Antibody variants against the eIF4G2 MI domain

The target is the MI domain of human eukaryotic translation initiation factor 4 gamma 2: ELLKLTETVVTEYLNSGNANEAVNGVREMRAPKHFLPEMLSKVIILSLDRSDEDKEKASSLISLLKQEGIATSDNFMQAFLNVLDQCPKLEVDIPLVKSYLAQFAARAIISELVSISELAQPLE

The starting antibody Fv, numbered sequentially along each chain, is: VH: EVQLVQSGAEVKKPGSSVKVSCKASGYNANYIIIHWVRQAPGQGLEWIGEIIPGSASTKYNQKFKDRATLTVDKSTSTAYMELSSLRSEDTAVYYCARPLGFNLREGFAVWGQGTLVTVSS VL: DIQMTQSPSSVSASVGDRVTITCKASQSVYNFFAWYQQKPGKSPKLLIYKNSTLLSGVPSRFSDSGSGTDFTLTISSLQPEDFATYFCQQDYSDTLTFGGGTKVEIK

A model of the two together, with the target as the first chain:
């Protein structure tokens, strides 16, 4: 049920760009703390077959969720590693997925969501 | 092959502290949450708290927040649970446990073998 | 905190019996719910997590039903290795809580 709500909120956000409505939608889910890595994984995954602009919107939403105190740097790292573990499956439909994930990592460093040292070990 | 190996049994006097260790194996363990759970003899399971080893971010069951301290030593991949001001009702087997992956909602798939802590005068 | 109430506290059964264990949460935990098996002297073992699609190695005779506040674990045909204590757990709230356990014993 929370995964479906996440898909709805994220898809509407990627289409509209309305960050405030996305944050409000996430707050209204009242998701338990343990769901946050899965929510952020879904934000990344739903953007993978979309435009570069939509991938940047996805990164912006993740950064905003951290700024609003909803998500943490740990949650992003857990989500990023979850998606990285799925790359063999995702590459079937999205051949450039590793390049896209590298861009997500770069944007996370620039926005100070994570540090370079936190990302160095997981990257190939 | 993921394993959690805990330190050995301890006998403690009331008012003292105990520190139980939990050594983890596997890469990327720094972002996999570690839980601590205890079980008094013949009783059920009680959650103490959790720690994410990489950031040392912790959360505690309110019942234990003033007495329990969860820490990690990243160089040895070892998590620690310290319980202070011990009483006889703290006699229990203490477990560390974790999920298989980075999603926190996967249940406790891996458990340490348990550490018996006996508090007696 | 969310209280998890298990019943019965024990059950005596024979190999081949159908065994049903219930767990009630004091408020809705949706699908953030798990069952564990524990044999004497051993650590608990995860049997079922309702919000997961993969629990390999768990026999098909174990199943669960329910959501929200009322959950049931069913062992369709009890085997000798199933004599153990079973615990439910919610992980919806910030404080994770377990049920009191149900001991399944040889009749």
């Amino acid at each position: 049920e929370l995964l479906k709500l996440t898909e709805t909120v994220v898809t509407e956000y990627l289409n509209s760009g309305n960050a405030n409505e996305a944050v409000n939608g996430v707050r209204e889910m009242r998701a338990p703390k343990h769901f946050l890595p899965e929510m952020l994984s879904k934000v990344i995954i739903l953007s993978l077959d979309r435009s570069d602009e939509d991938k940047e919107k996805a990164s912006s939403l993740i950064s905003l969720l951290k700024q609003e105190g909803i998500a943490t740097s740990d949650n992003f790292m857990q989500a990023f590693l979850n998606v990285l573990d799925q790359c063999p499956k995702l590459e079937v439909d999205i051949p450039l997925v590793k390049s896209y994930l590298a861009q997500f990592a770069a944007r996370a460093i620039i926005s100070e969501l994570v540090s370079i040292s936190e990302l160095a070990q997981p990257l190939e | 092959e993921v394993q959690l190996v805990q330190s050995g049994a301890e006998v403690k006097k009331p008012g003292s502290s105990v520190k139980v260790s939990c050594k983890a194996s596997g890469y990327n363990a720094n972002y996999i949450i570690i839980h601590w759970v205890r079980q008094a003899p013949g009783q059920g399971l009680e959650w103490i708290g959790e720690i994410i080893p990489g950031s040392a971010s912790t959360k505690y069951n309110q019942k234990f927040k003033d007495r329990a301290t969860l820490t990690v030593d990243k160089s040895t991949s070892t998590a620690y649970m310290e319980l202070s001001s011990l009483r006889s009702e703290d006699t229990a087997v203490y477990y560390c446990a974790r999920p298989l992956g980075f999603n926190l909602r996967e249940g406790f798939a891996v458990w340490g073998q348990g550490t018996l802590v006996t508090v007696s005068s | 905190d969310i209280q998890m109430t298990q019943s019965p506290s024990s059950v005596s059964a024979s190999v081949g019996d159908r065994v049903t264990i219930t767990c009630k949460a004091s408020q809705s935990v949706y699908n953030f719910f798990a069952w564990y098996q524990q044999k004497p002297g051993k650590s608990p073992k995860l049997l079922i997590y309702k919000n997961s699609t993969l629990l390999s190695g768990v026999p098909s005779r174990f199943s669960d039903s329910g959501s929200g506040t009322d959950f049931t674990l069913t062992i369709s045909s009890l085997q000798p290795e199933d004599f153990a204590t079973y615990f439910c757990q919610q992980d919806y709230s910030d404080t994770l809580t377990f049920g009191g356990g149900t001991k399944v014993e040889i009749k």

All structures and mutation effects here come from a computer model's assessment of the interface, not from measurements.

Round 1. VH Ile52 rests on target Asp74, VH Phe102 lies across target Gln78, Leu81, Asn82 and Asp85, and VL Leu96 grazes target His34. What follows from mutating VH isoleucine 52 to asparagine, VH phenylalanine 102 to leucine and VL leucine 96 to valine?

Prediction: Predicted affinity is far lower than for the starting parent. No reliable complex emerges, so lost hydrophobic surface is only a possible cause.

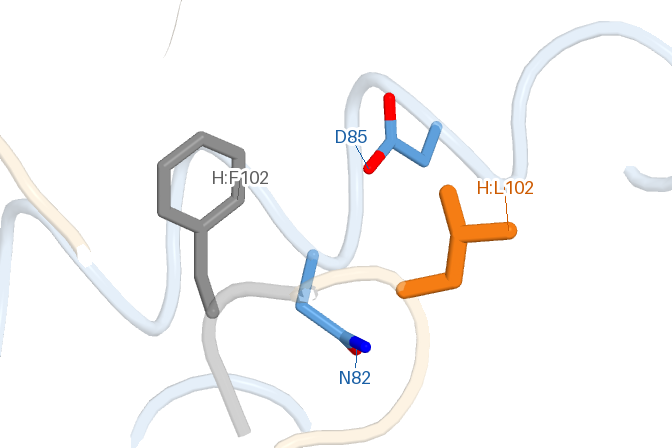
VH phenylalanine 102 to leucine near target Asn82 and Asp85, with the parent overlaid on the new pose, the old side chain gray, the new orange and target residues blue. In every panel, a dashed line is a polar contact in that particular model; the text counts only contacts that most of the models share.

Round 2. VH Asn103 hydrogen-bonds to target Asn82, while VH Ile52 and VH Arg105 touch target Asp74 and His34 respectively. What happens on changing VH isoleucine 52 to histidine, VH asparagine 103 to histidine and VH arginine 105 to phenylalanine?

Prediction: The variant comes out far behind. Its placement is too uncertain to show which mutation is responsible.

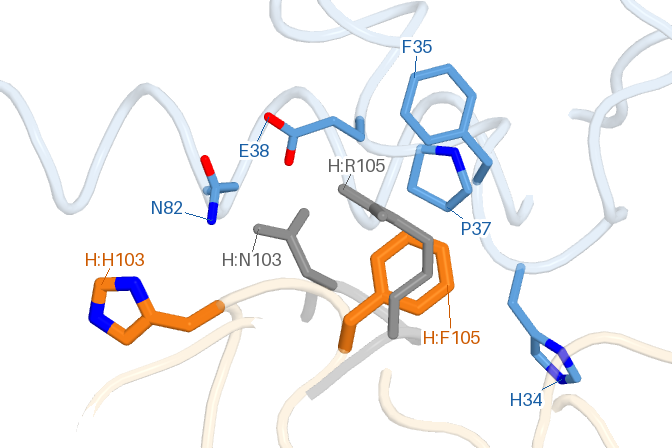
VH arginine 105 to phenylalanine and asparagine 103 to histidine, near target His34, Phe35, Glu38 and Asn82.

Round 3. VH Asn30 has no consistent target contact. What does VH asparagine 30 to leucine do alone?

Prediction: It lowers predicted affinity. The leucine reaches target Gln121, and other contacts form, but VH Ile52 leaves target Asp74. That loss may outweigh the gains, though the contacts give no clear explanation.

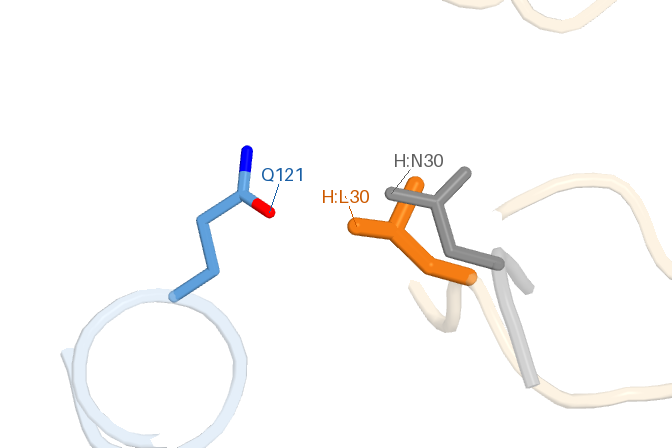
VH asparagine 30 to leucine beside target Gln121.

Round 4. VH Glu50 and VH Asn103 hydrogen-bond to target His34 and Asn82 respectively, and VL Leu96 brushes that histidine. How does the design fare with VH glutamate 50 to histidine, VH asparagine 103 to glutamine and VL leucine 96 to glutamine?

Prediction: It falls far behind, with no dependable pose. Disturbing the surroundings of target His34 is one plausible cause.

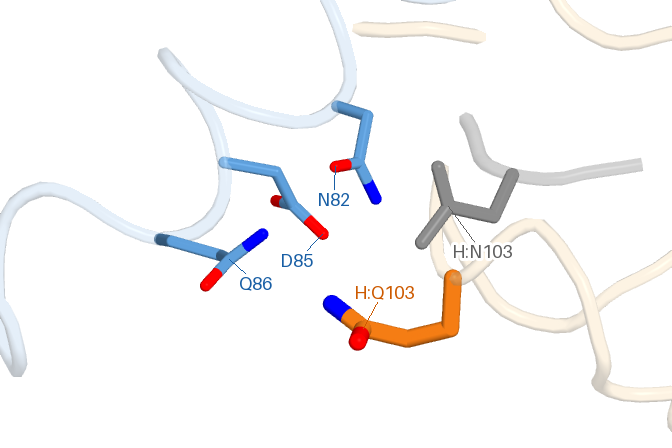
VH asparagine 103 to glutamine near target Asn82, Asp85 and Gln86, with the parent overlaid on the new pose.

Round 5. VH Ser57 skims target Asp74, VH Phe102 covers the target helix from Gln78 to Asp85, and VH Asn103 bonds to target Asn82. What comes of VH serine 57 to threonine, VH phenylalanine 102 to leucine and VH asparagine 103 to tyrosine?

Prediction: Predicted affinity is about the same, and the start remains the parent. In a shifted pose, VH Thr57 hydrogen-bonds to target Asp74, and VH Tyr103 lies on target Leu81 and Asp85. The new ring may replace packing that VH Leu102 gives up.

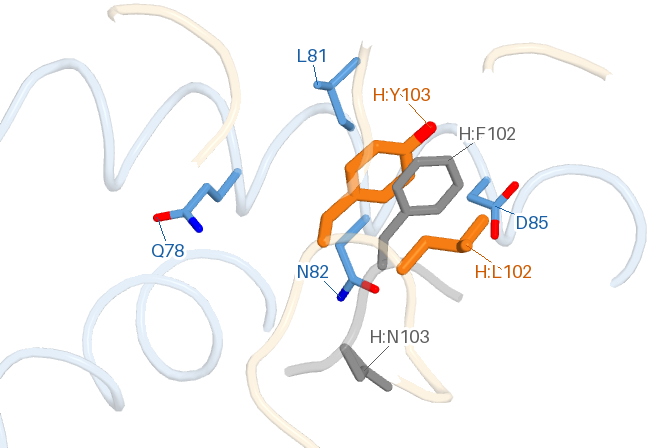
VH asparagine 103 to tyrosine and phenylalanine 102 to leucine near target Gln78, Leu81, Asn82 and Asp85, with the parent overlaid on the new pose.

Round 6. VH Ile52 sits against target Asp74. What is the effect of VH isoleucine 52 to leucine?

Prediction: Predicted affinity is higher, and this becomes the parent. The leucine only grazes target Asp74 and Gln78, but VH Asn28 reaches target Pro122, the VH Phe102 backbone bonds to target Asn82, and VH Asn103 bonds to the target Glu38 backbone. Leucine's different branching probably lets the neighboring loops settle better.

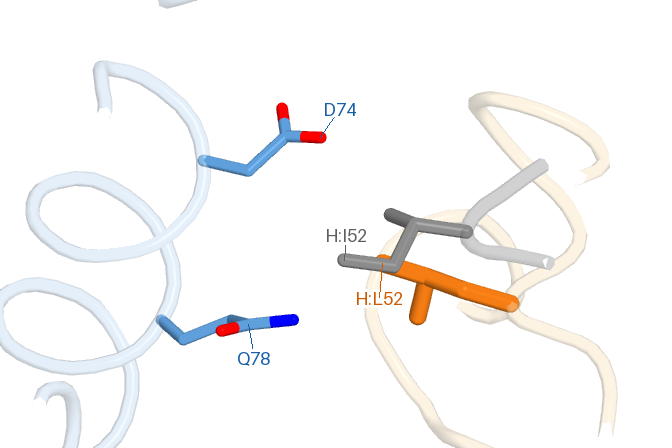
VH isoleucine 52 to leucine beside target Asp74 and Gln78.

Round 7. VH Asn103 bonds to target Glu38 and Asn82, VH Arg105 leans on target His34, and VL Asn31 just reaches target Glu1. What results from VH asparagine 103 to leucine, VH arginine 105 to tyrosine and VL asparagine 31 to aspartate?

Prediction: The variant comes out level and is not kept. VH Leu103 contacts target Pro37, Glu38 and Asn82, while VH Tyr105 meets target Pro32, His34 and Phe35. The added packing may simply offset the hydrogen bonds lost with VH Asn103.

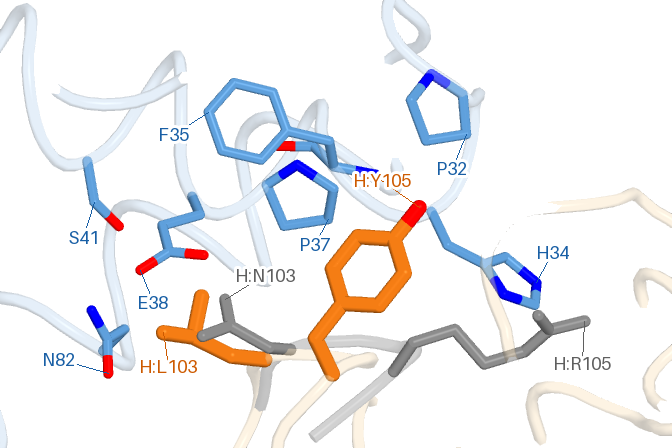
VH asparagine 103 to leucine and arginine 105 to tyrosine, among target Pro32, His34, Phe35, Pro37, Glu38 and Asn82.

Round 8. VH Asn28 touches target Leu81 and Pro122, VH Ile33 has no lasting target contact, and VH Leu104 meets target His34, Pro37 and Gln78. What about VH asparagine 28 to threonine, VH isoleucine 33 to proline and VH leucine 104 to tyrosine?

Prediction: This combination finishes behind the parent. VH Tyr104 hydrogen-bonds to target Gln78, but VH Phe102 loses its packing there and VH Thr28 makes no steady contact. The bulkier tyrosine may displace its neighbors, though its effect is not isolated.

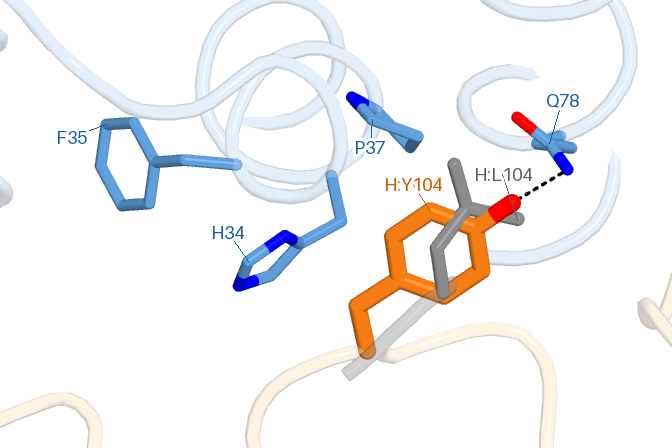
VH leucine 104 to tyrosine among target His34, Phe35, Pro37 and Gln78.

Round 9. VH Asn30 lacks a steady target partner, VH Arg105 rests on target His34, and VL Asn31 grazes target Glu1. How do VH asparagine 30 to leucine, VH arginine 105 to tyrosine and VL asparagine 31 to aspartate fare together?

Prediction: They come out ahead, and all three carry forward. VH Leu30 contacts target Gln121, VH Tyr105 lies against target His34 and Phe35 and hydrogen-bonds to target Glu38, and VH Glu50 gains a salt bridge to target Lys33. A ring with a hydroxyl plausibly suits this aromatic and acidic patch. Context seems to matter, since the leucine loses in round 3 and the other two mutations belong to round 7's tie.

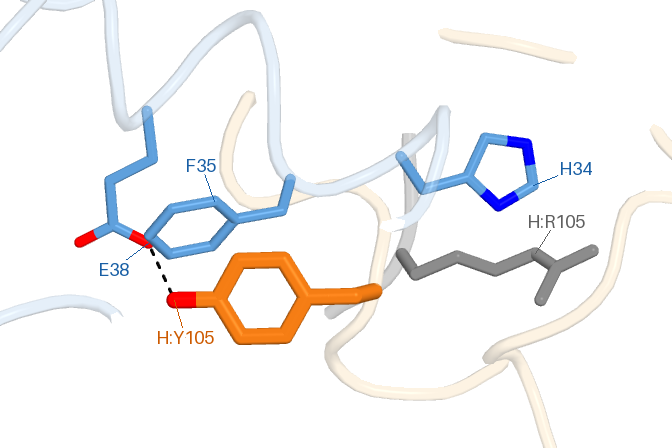
VH arginine 105 to tyrosine beside target His34, Phe35 and Glu38.

Round 10. VH Ile33 now lightly touches target His34 and Gln78. What does VH isoleucine 33 to proline do by itself?

Prediction: Predicted affinity is lower. The proline skims target Gln78 and nearby residues gain contact with target Pro122, but VH Glu50 loses its bonds to target Lys33 and His34. Proline's constrained backbone may reposition the loop at their expense.

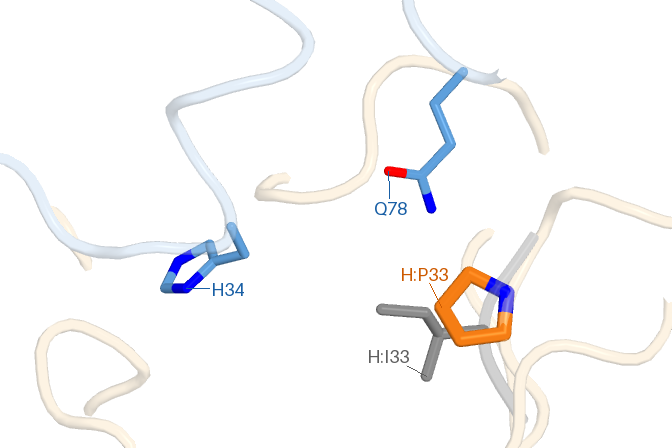
VH isoleucine 33 to proline near target His34 and Gln78.

Round 11. VH Leu104 touches target His34, VH Tyr105 engages target His34, Phe35 and Glu38, and VL Ser93 brushes target Lys33. What follows from VH leucine 104 to glutamine, VH tyrosine 105 to isoleucine and VL serine 93 to aspartate?

Prediction: The variant comes out behind. VH Gln104 hydrogen-bonds to target Gln78, but VH Ile105 offers no bond to target Glu38, and the VH Glu50 salt bridge disappears. Those polar losses likely outweigh the gain.

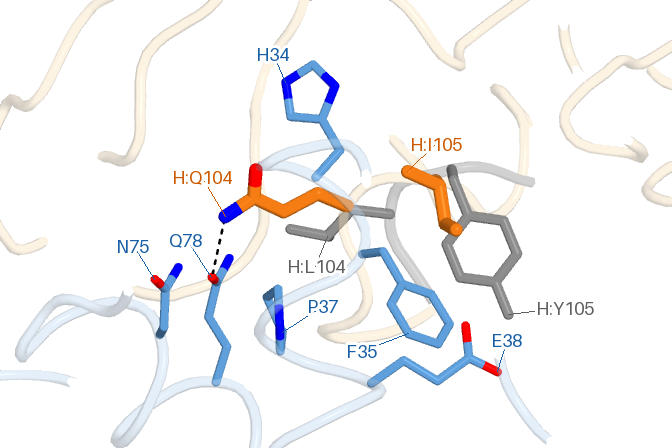
VH leucine 104 to glutamine and tyrosine 105 to isoleucine, near target His34, Phe35, Pro37, Glu38 and Gln78.

Round 12. VH Ile33 grazes target His34 and Gln78, VH Pro53 has no regular target contact, and VH Asn103 now only skims target Glu38 and Asn82. What happens with VH isoleucine 33 to proline, VH proline 53 to leucine and VH asparagine 103 to leucine?

Prediction: Predicted affinity is higher, making this the parent. VH Leu103 rests on target Glu38, VH Ser57 bonds to target Asp74, and VH Lys74 bonds to target Gln121. Unlike in round 10, VH Glu50 keeps its bonds. VH Leu53, still off the target, might help the loops accommodate the new proline, but no single mutation can be credited.

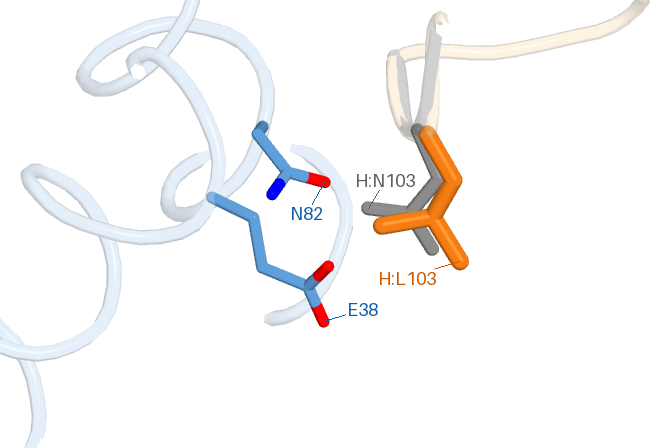
VH asparagine 103 to leucine near target Glu38 and Asn82.

Round 13. VH Leu30 lies on target Gln121 and Pro122, VL Asp91 hydrogen-bonds to target His34, and the VL Asp94 backbone bonds to target Lys33. What comes of VH leucine 30 to phenylalanine, VL aspartate 91 to asparagine and VL aspartate 94 to glutamate?

Prediction: The design ends up behind. VH Phe30 keeps only target Gln121, VL Glu94 leans on target Lys33, and VL Asn91 merely brushes target Pro32. Removing the carboxylate that holds target His34 probably contributes.

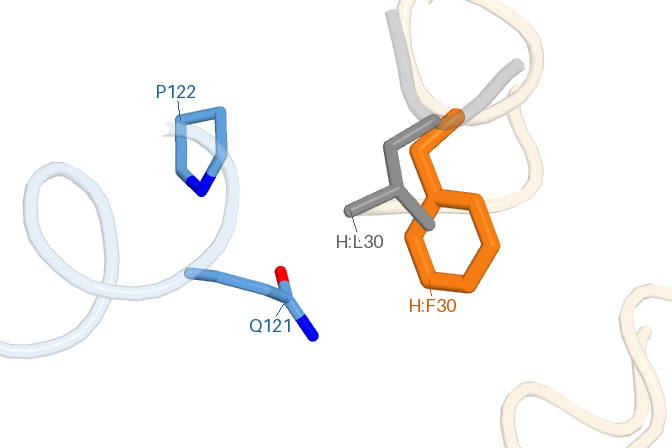
VH leucine 30 to phenylalanine beside target Gln121 and Pro122.

Round 14. VH Leu104 sits on target His34 and Pro37, VL Thr53 has no stable target contact, and VL Asp91 bonds to target His34. What is the effect of VH leucine 104 to tyrosine, VL threonine 53 to asparagine and VL aspartate 91 to leucine?

Prediction: Predicted affinity is much lower. VH Tyr104 bonds to target Gln78, but target His34 loses its hydrogen bonds to VL position 91 and VH Glu50, along with its packing against VH Tyr105. Stripping the histidine of these partners is the likely cost.

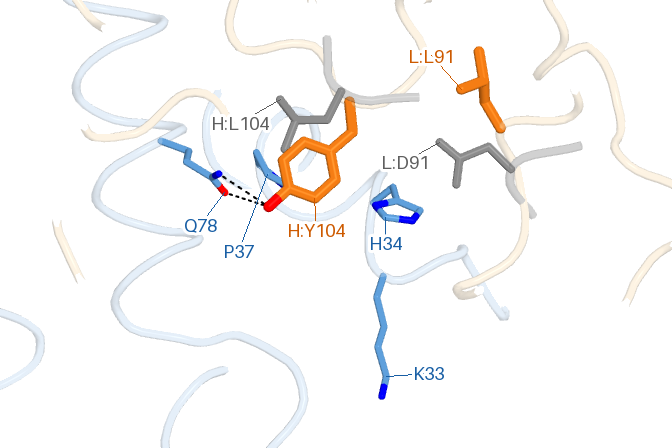
VH leucine 104 to tyrosine and VL aspartate 91 to leucine, near target Lys33, His34, Pro37 and Gln78.

Round 15. VH Ser57 bonds to target Asp74, VH Leu104 contacts target His34 and Pro37, and VL Asp91 bonds to that histidine. How does the design respond to VH serine 57 to lysine, VH leucine 104 to tyrosine and VL aspartate 91 to serine?

Prediction: It comes out far behind. VH Lys57 forms a salt bridge with target Asp74, and VH Tyr104 bonds to target His34. Apparently neither compensates for the histidine again losing both acidic partners.

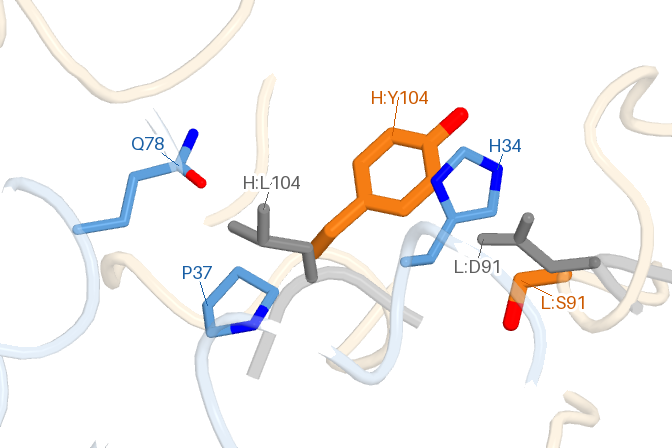
VH leucine 104 to tyrosine and VL aspartate 91 to serine, near target His34, Pro37 and Gln78.

The round 12 design ranks best overall, with predicted affinity far higher than the start's: VH: EVQLVQSGAEVKKPGSSVKVSCKASGYNALYIPIHWVRQAPGQGLEWIGEILLGSASTKYNQKFKDRATLTVDKSTSTAYMELSSLRSEDTAVYYCARPLGFLLYEGFAVWGQGTLVTVSS VL: DIQMTQSPSSVSASVGDRVTITCKASQSVYDFFAWYQQKPGKSPKLLIYKNSTLLSGVPSRFSDSGSGTDFTLTISSLQPEDFATYFCQQDYSDTLTFGGGTKVEIK

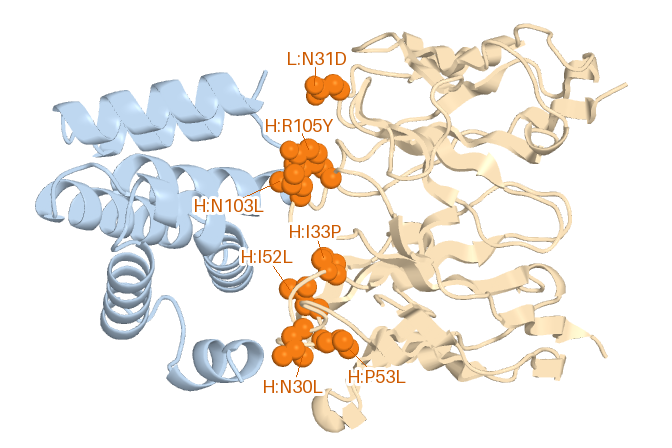
The final complex, with the target pale blue, the binder pale orange and side chains that differ from the start as orange spheres.

The predictions favor a binder that surrounds target His34 with acids at VH 50 and VL 91, leucine at VH 104, and tyrosine at VH 105, which also bonds to target Glu38. Aromatic VH Tyr31 and VH Phe102 cover the target helix around Gln78 and Leu81. Target Asp74 is met by leucine at VH 52 and small hydroxyl side chains at VH 55 and 57. Leucines at VH 30 and 103 and proline at VH 33 are favored only in particular combinations.

The predictions argue against replacing either acid beside target His34, or putting tyrosine or glutamine at VH 104, although these mutations appear only alongside others. In these variants, a new hydrogen bond or salt bridge does not make up for losing both acids' hold on that histidine.